# Swapping residues in a nanobody against a Pseudomonas NIPSNAP protein

The target, a NIPSNAP family protein from Pseudomonas: MITCHVRYAIDPYQLPAFESYSRQWIGVVTRMGGQHHGYFLPAEGANNIAYCLFSFANLAEYERYRKESELDEECIRLVAEATQQRFILSYERTFLRPVLD

The starting nanobody, numbered sequentially along its chain: EVQLVESGGGLVQPGGSLRLSCAASGRTDSVNLLGWFRQAPGKGRELVASIQTERGTTYYPDSVEGRFTISRDNAKRMVYLQMNSLRAEDTAVYYCAALENPFFDDWKFYWGQGTQVTVSS

Modelled complex:
Amino acid sequence: MITCHVRYAIDPYQLPAFESYSRQWIGVVTRMGGQHHGYFLPAEGANNIAYCLFSFANLAEYERYRKESELDEECIRLVAEATQQRFILSYERTFLRPVLD
Amino acid sequence: EVQLVESGGGLVQPGGSLRLSCAASGRTDSVNLLGWFRQAPGKGRELVASIQTERGTTYYPDSVEGRFTISRDNAKRMVYLQMNSLRAEDTAVYYCAALENPFFDDWKFYWGQGTQVTVSS
């Protein structure tokens, strides 16, 4: 199993837009064969940093998910909206070996 | 970067046809998807056609399937949208779009300025 960790720098004045994006993307990962562990938005401390975590069986399955998402209408719409509204300022992806249980 | 310039919009009667054109220039080697979006007043942008650059796979939502056709000419770096059997609800600003993903960690859309399509009696 491989876990994708994403650290987002977000526009703190557009948190509701990022939250809506996050809820929809959880559904996308799930129907494309991944296990989503959730999005984590600012609560205390920095007001502009968010995280998400999701897993696939291996990097080949993650690659398949990325290619499939490029052709998926919902993914295209979500990415187009994020790009237009600019609520995600930057992000950093890291692939990790999970230790669960 | 990728630059996109649309043309071919205009006024047309219901049942009529239009063909939109989009000229793509700049660094197009890493473009994965070309497409057309539309935006009616007070609404978000809606995908109406896309074509994958590697395999040529096309997508259309139900609202336009059978009426709209996306095509491209790689030698001329052109993308086309043939719109047939137009209806009043097709009235919108139409945008050419390119999706670039040169690395698996960065999705980037490029947009044209838009061209108005108006369908009215």

None of these binders has been made or tested, so every structure and binding effect here is a prediction.

1. F104M, in the binder's CDR3 loop, leaves predicted binding about the same. The swap trades an aromatic ring for a flexible side chain that is still hydrophobic. Neither version can be placed on the target with confidence, so there are no reliable contacts to compare. The starting design remains the parent, the best design so far and the base for the next variant.

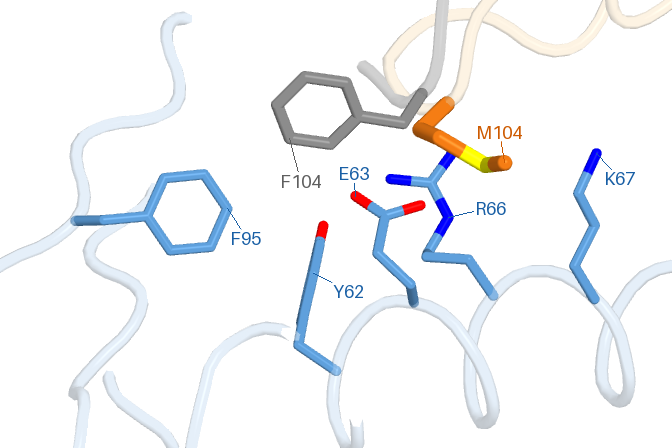
F104M near target Tyr62, Glu63, Arg66, Lys67 and Phe95, with the old side chain in gray, the new one in orange and the target's residues in blue. Dashes in these pictures mark polar contacts in a single prediction; the text goes by what most predictions agree on, which may be fewer bonds.

2. N32F+F103L changes CDR1 and CDR3 together, and predicted binding is stronger. The nanobody now takes up a well-defined position, with its Phe32 resting against target Glu70. Binder Leu103 lies against target Tyr62, Glu63 and Arg66, and its backbone hydrogen-bonds to that tyrosine. Even charged residues have nonpolar stretches that a ring or a leucine can cover, which may be what helps here. The swaps arrive together, so the gain cannot be assigned to either, and both go into the new parent.

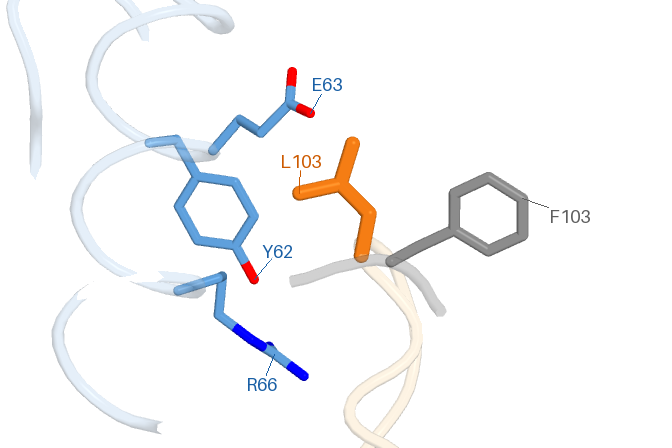
F103L beside target Tyr62, Glu63 and Arg66, with the old binder overlaid on the new pose.

3. With F32H in CDR1, predicted binding is weaker. The parent's phenylalanine leans on target Glu70, whereas the histidine variant has no dependable placement. Histidine keeps a flat ring but is smaller and more polar, suggesting that ring shape alone is not enough. Phe32 stays.

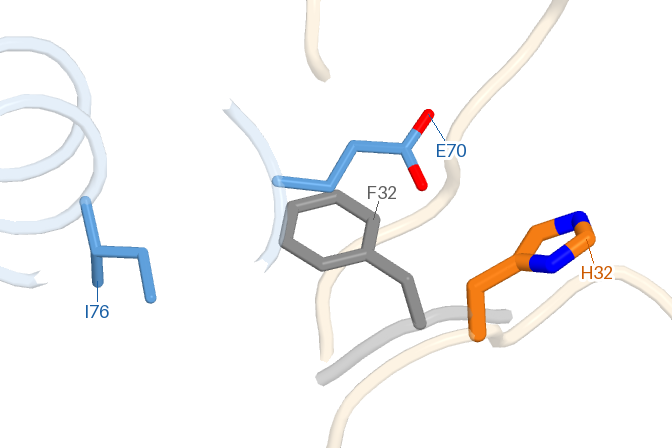
F32H with target Glu70 and Ile76.

4. W107K, in CDR3, weakens predicted binding. The parent's tryptophan spreads across target Ser69, Glu70, Cys75, Ile76 and Val79, and with lysine the binding position becomes uncertain. Lysine could in principle pair with the glutamate, but a thin, charged chain is probably a poor cover for the hydrophobic part of this patch. The parent is unchanged.

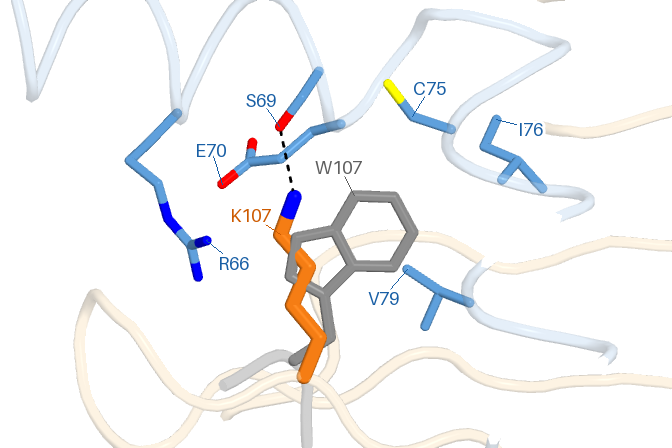
W107K among target Arg66, Ser69, Glu70, Cys75, Ile76 and Val79.

5. The CDR1 swap L33I gives weaker predicted binding. Binder Leu33 touches target Ile76, while the variant has no clear fit to the target. Isoleucine is the same size and similarly greasy, but it branches closer to the backbone, so the difference may come down to shape. Leucine is retained.

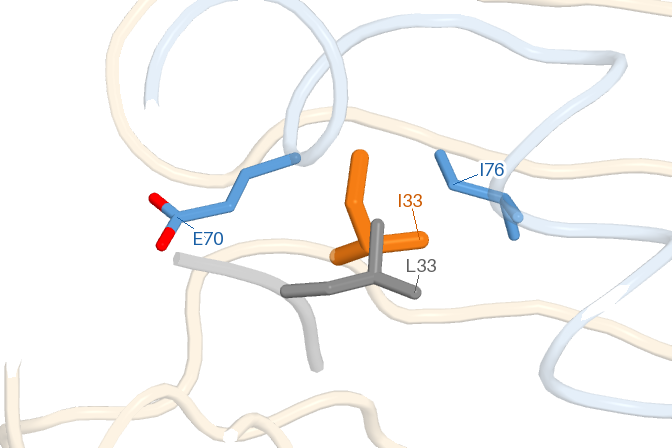
L33I next to target Glu70 and Ile76.

6. F32Y adds a hydroxyl to the CDR1 ring, and predicted binding comes out weaker. Where Phe32 sits against target Glu70, the tyrosine variant yields no trustworthy complex. Together with the histidine result, this hints that the position prefers a wholly nonpolar ring despite its charged neighbor. The parent keeps phenylalanine.

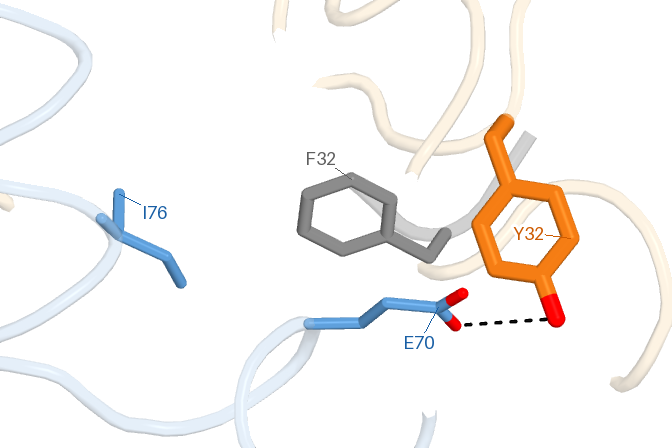
F32Y alongside target Glu70 and Ile76.

7. Predicted binding with W107V, in CDR3, is much weaker. The nanobody no longer docks convincingly, and the swap is dropped. Valine is hydrophobic, but it is probably far too short to span the target surface from Ser69 and Glu70 to Ile76 and Val79 as tryptophan does. Read alongside lysine, it points to a need for a broad side chain here.

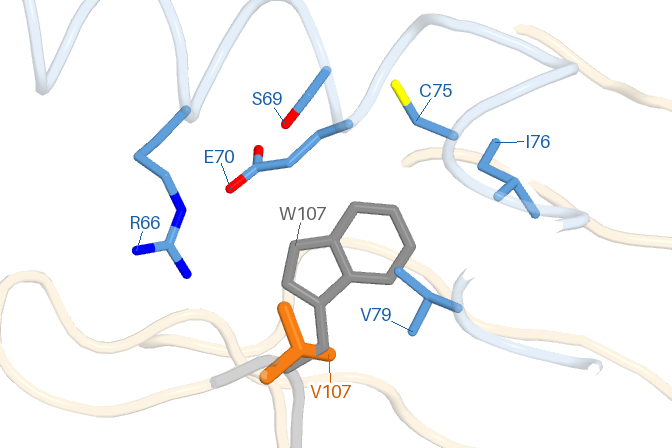
W107V with target Arg66, Ser69, Glu70, Cys75, Ile76 and Val79.

8. D106G removes a CDR3 side chain and makes predicted binding much stronger. Binder Asp106 lies against target Tyr91 and forms a salt bridge with target Arg93. Glycine gives up both contacts, keeping only the backbone hydrogen bond to Tyr91. Nearby, the backbone of binder Leu103 switches its hydrogen bond from target Tyr62 to Arg66, and that of binder Asp105 lets go of target Arg93. These contacts alone do not explain so large a gain. One possibility is that glycine, which takes little room and allows unusual backbone angles, lets the loop settle more comfortably. This variant becomes the parent.

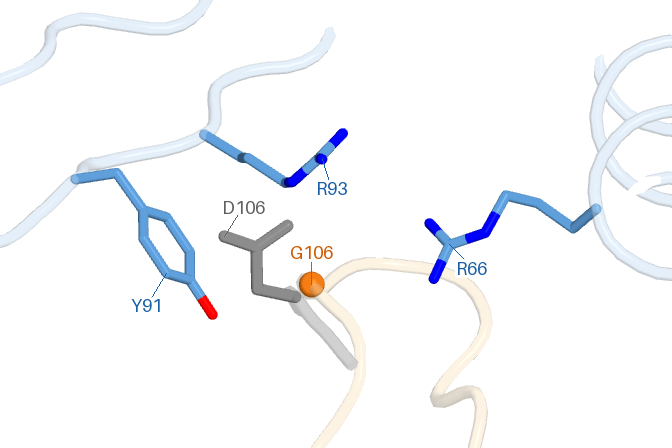
D106G near target Arg66, Tyr91 and Arg93.

9. D105E lengthens an acidic CDR3 side chain by one carbon, and predicted binding is stronger. The aspartate touches and hydrogen-bonds to target Tyr91. Glutamate does neither, though the backbone hydrogen bond to target Arg66 survives. Elsewhere, the binder's framework gains contacts, with Leu47 meeting target Ala80 and Trp111 meeting target Thr83. The benefit may therefore come from how the whole nanobody sits. Glu105 is carried forward.

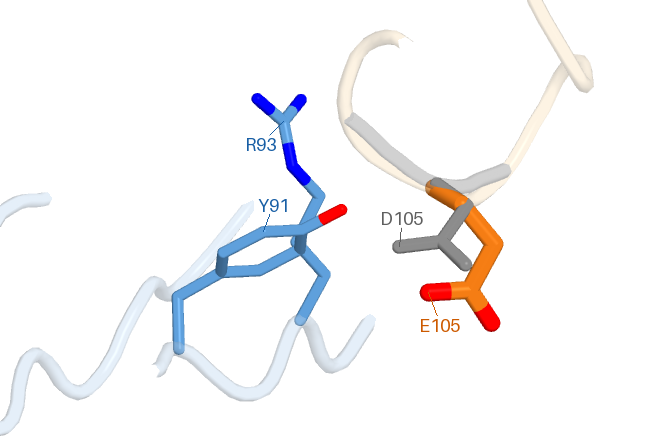
D105E beside target Tyr91 and Arg93.

10. After F104L in CDR3, predicted binding is much weaker. Binder Phe104 reaches both Leu59 on a target helix and Phe95 on a target strand, while leucine reaches only Phe95. Both side chains suit an oily surface, but the longer, flatter ring seems better able to bridge the two. Phe104 stays in the parent.

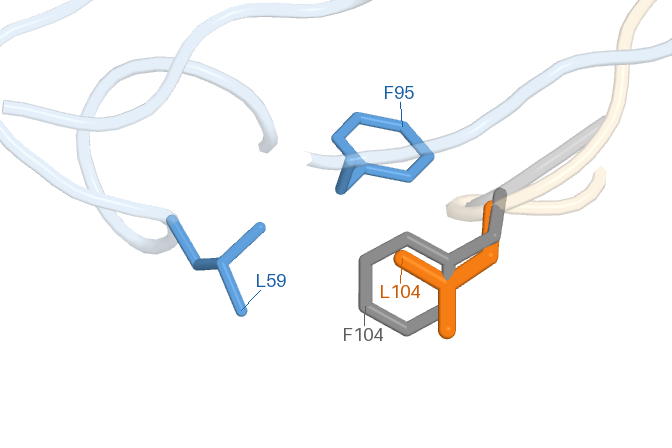
F104L with target Leu59 and Phe95.

11. F104D+E105D puts two aspartates side by side in CDR3, with far weaker predicted binding as the result. Binder Asp104 loses the ring's contacts with target Leu59 and Phe95 and only grazes Arg93. The backbone at binder position 105 bonds to target Tyr91 and Arg93 in place of Arg66. The whole nanobody shifts: its Phe37, Arg45 and Trp107 pick up target Ala80, Gln84 and Glu70, respectively, while its Leu47 leaves Ala80 and its Asn101 and Pro102 each lose a hydrogen bond to target Arg66. Bringing charge to a hydrophobic patch is a plausible cause, though this variant cannot separate the swaps. Neither is kept.

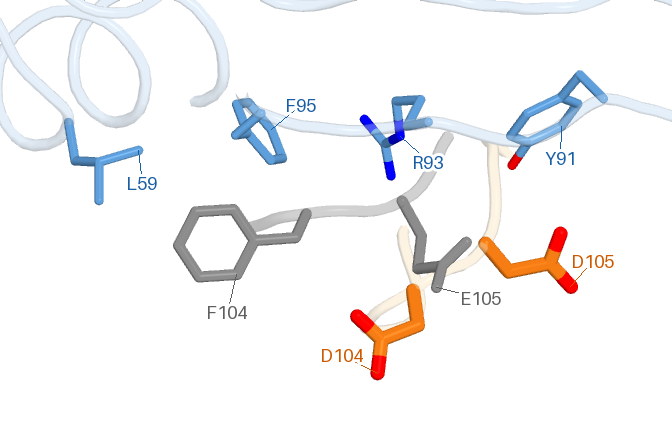
F104D+E105D near target Leu59, Tyr91, Arg93 and Phe95.

12. Trimming CDR3 with L103A greatly weakens predicted binding. The leucine nestles against target Tyr62 and Glu63 and bonds through its backbone to Arg66, whereas alanine holds no lasting contact. Binder Phe104 also parts from target Leu59, and binder Asn101 loses its bond to the backbone of target Arg66. The framework contacts rearrange as in variant 11, and binder Glu105 gains a backbone bond to target Arg93. Leucine appears to anchor the surrounding loop in a way these new contacts cannot replace, and it stays.

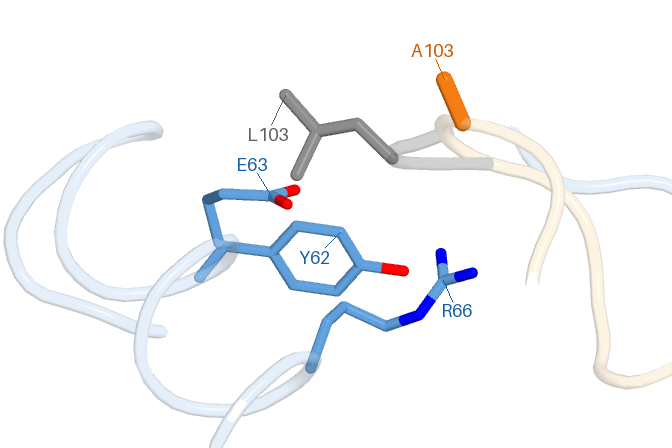
L103A beside target Tyr62, Glu63 and Arg66.

13. Q52N+N101T alters CDR2 and CDR3, and predicted binding is much weaker. In the parent, Gln52 touches target Leu71, while Asn101 hydrogen-bonds to target Arg66 and Glu70. The variant cannot be positioned reliably. A shorter side chain at 52 may fall short of its partner, and threonine may fail to reproduce the bonds of an amide, which offers a separate donor and acceptor. Either or both could be responsible, and the parent stands.

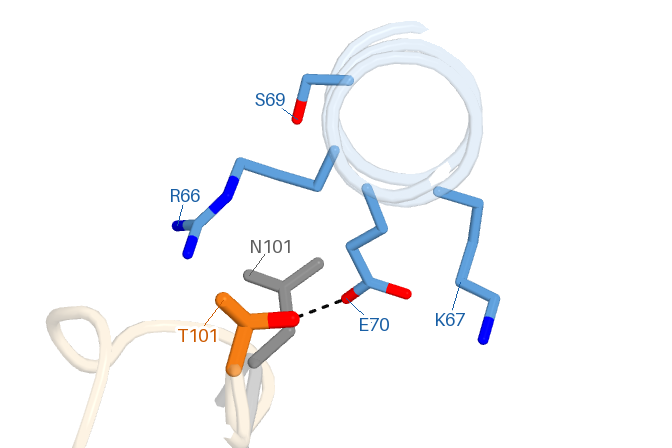
N101T among target Arg66, Lys67, Ser69 and Glu70.

14. The CDR3 swap E105Y leaves predicted binding far weaker. Tyrosine preserves the backbone hydrogen bond to target Arg66, but binder Leu47 loses touch with target Ala80. That small change does not readily explain the size of the drop. A bulky ring, or the loss of negative charge near the target's arginines, might contribute. Glu105 remains.

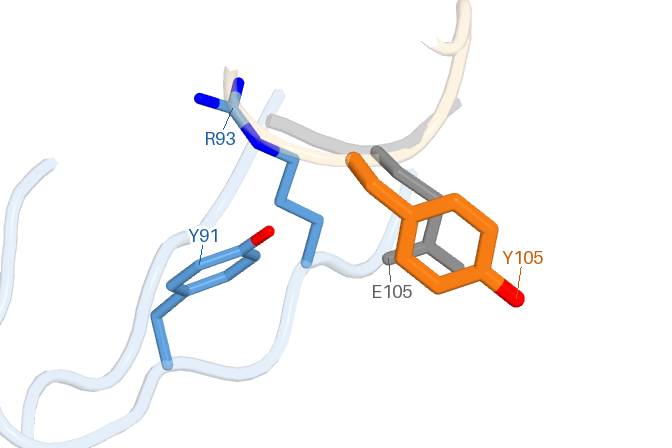
E105Y with target Tyr91 and Arg93.

15. For F32L+G106D, in CDR1 and CDR3, predicted binding is much weaker. The parent sets Phe32 against target Glu70 and bonds the Gly106 backbone to target Tyr91, but the variant has no convincing arrangement. Restoring aspartate reverses the favorable swap of variant 8, so it probably contributes, while the effect of leucine alone is unknown. Both swaps are discarded.

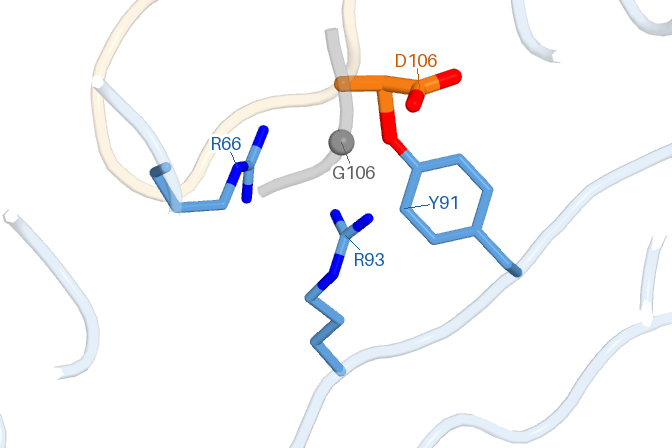
G106D next to target Arg66, Tyr91 and Arg93.

16. F32D, in CDR1, makes predicted binding much weaker. The ring that covers target Glu70 is gone, and the nanobody's placement is uncertain. Aspartate offers little nonpolar surface and could repel the glutamate, consistent with the poor showing of the other polar replacements here. The parent holds on to Phe32.

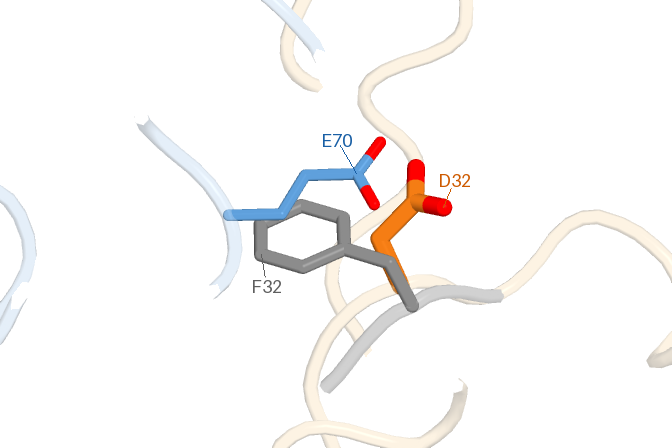
F32D beside target Glu70, with the variant overlaid on the parent's pose.

17. With G106T in CDR3, predicted binding is far weaker. Glycine bonds to target Tyr91 through its backbone, and threonine could in principle do the same, yet no reliable complex emerges. Since both aspartate and threonine fare worse than glycine, tight space or backbone geometry is a likelier explanation than charge alone. Gly106 is kept.

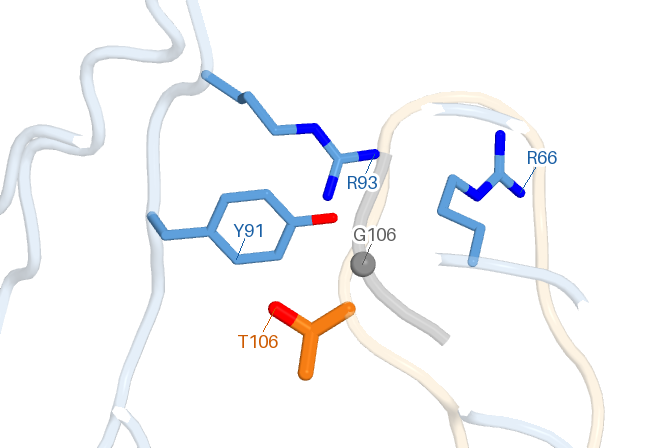
G106T near target Arg66, Tyr91 and Arg93.

The best design overall is variant 9, which carries N32F+F103L+D105E+D106G. Its predicted binding is much stronger than the starting nanobody's, and its interface is modelled with confidence.

Its sequence: EVQLVESGGGLVQPGGSLRLSCAASGRTDSVFLLGWFRQAPGKGRELVASIQTERGTTYYPDSVEGRFTISRDNAKRMVYLQMNSLRAEDTAVYYCAALENPLFEGWKFYWGQGTQVTVSS

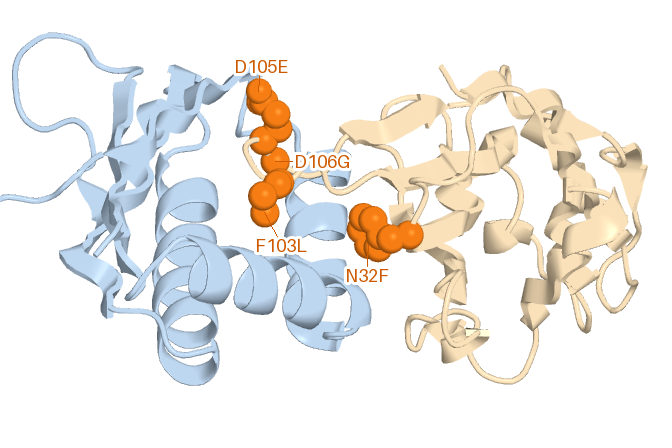
The final complex, with the target in pale blue, the binder in pale orange and the side chains that differ from the start as orange spheres.

Against this target, the predictions favor an interface led by CDR3, with hydrophobic side chains large enough to reach their partners. The binder does best with leucine at 103 against target Tyr62 and Glu63, phenylalanine at 104 across target Leu59 and Phe95, and tryptophan at 107 over target Cys75, Ile76 and Val79. Within the same loop, glutamate is preferred at 105 and glycine at 106, both hydrogen-bonding through the backbone. Target Arg66 is the polar hub, engaged by binder Asn101 and the backbones of Pro102, Leu103 and Glu105. CDR1 adds support with a nonpolar ring at 32 on target Glu70 and leucine at 33 on target Ile76.

In the binder, the predictions argue against polar groups at 32, isoleucine at 33, smaller side chains at 103, 104 or 107, and tyrosine at 105. They also disfavor giving position 106 a side chain, even one that offers a salt bridge to target Arg93.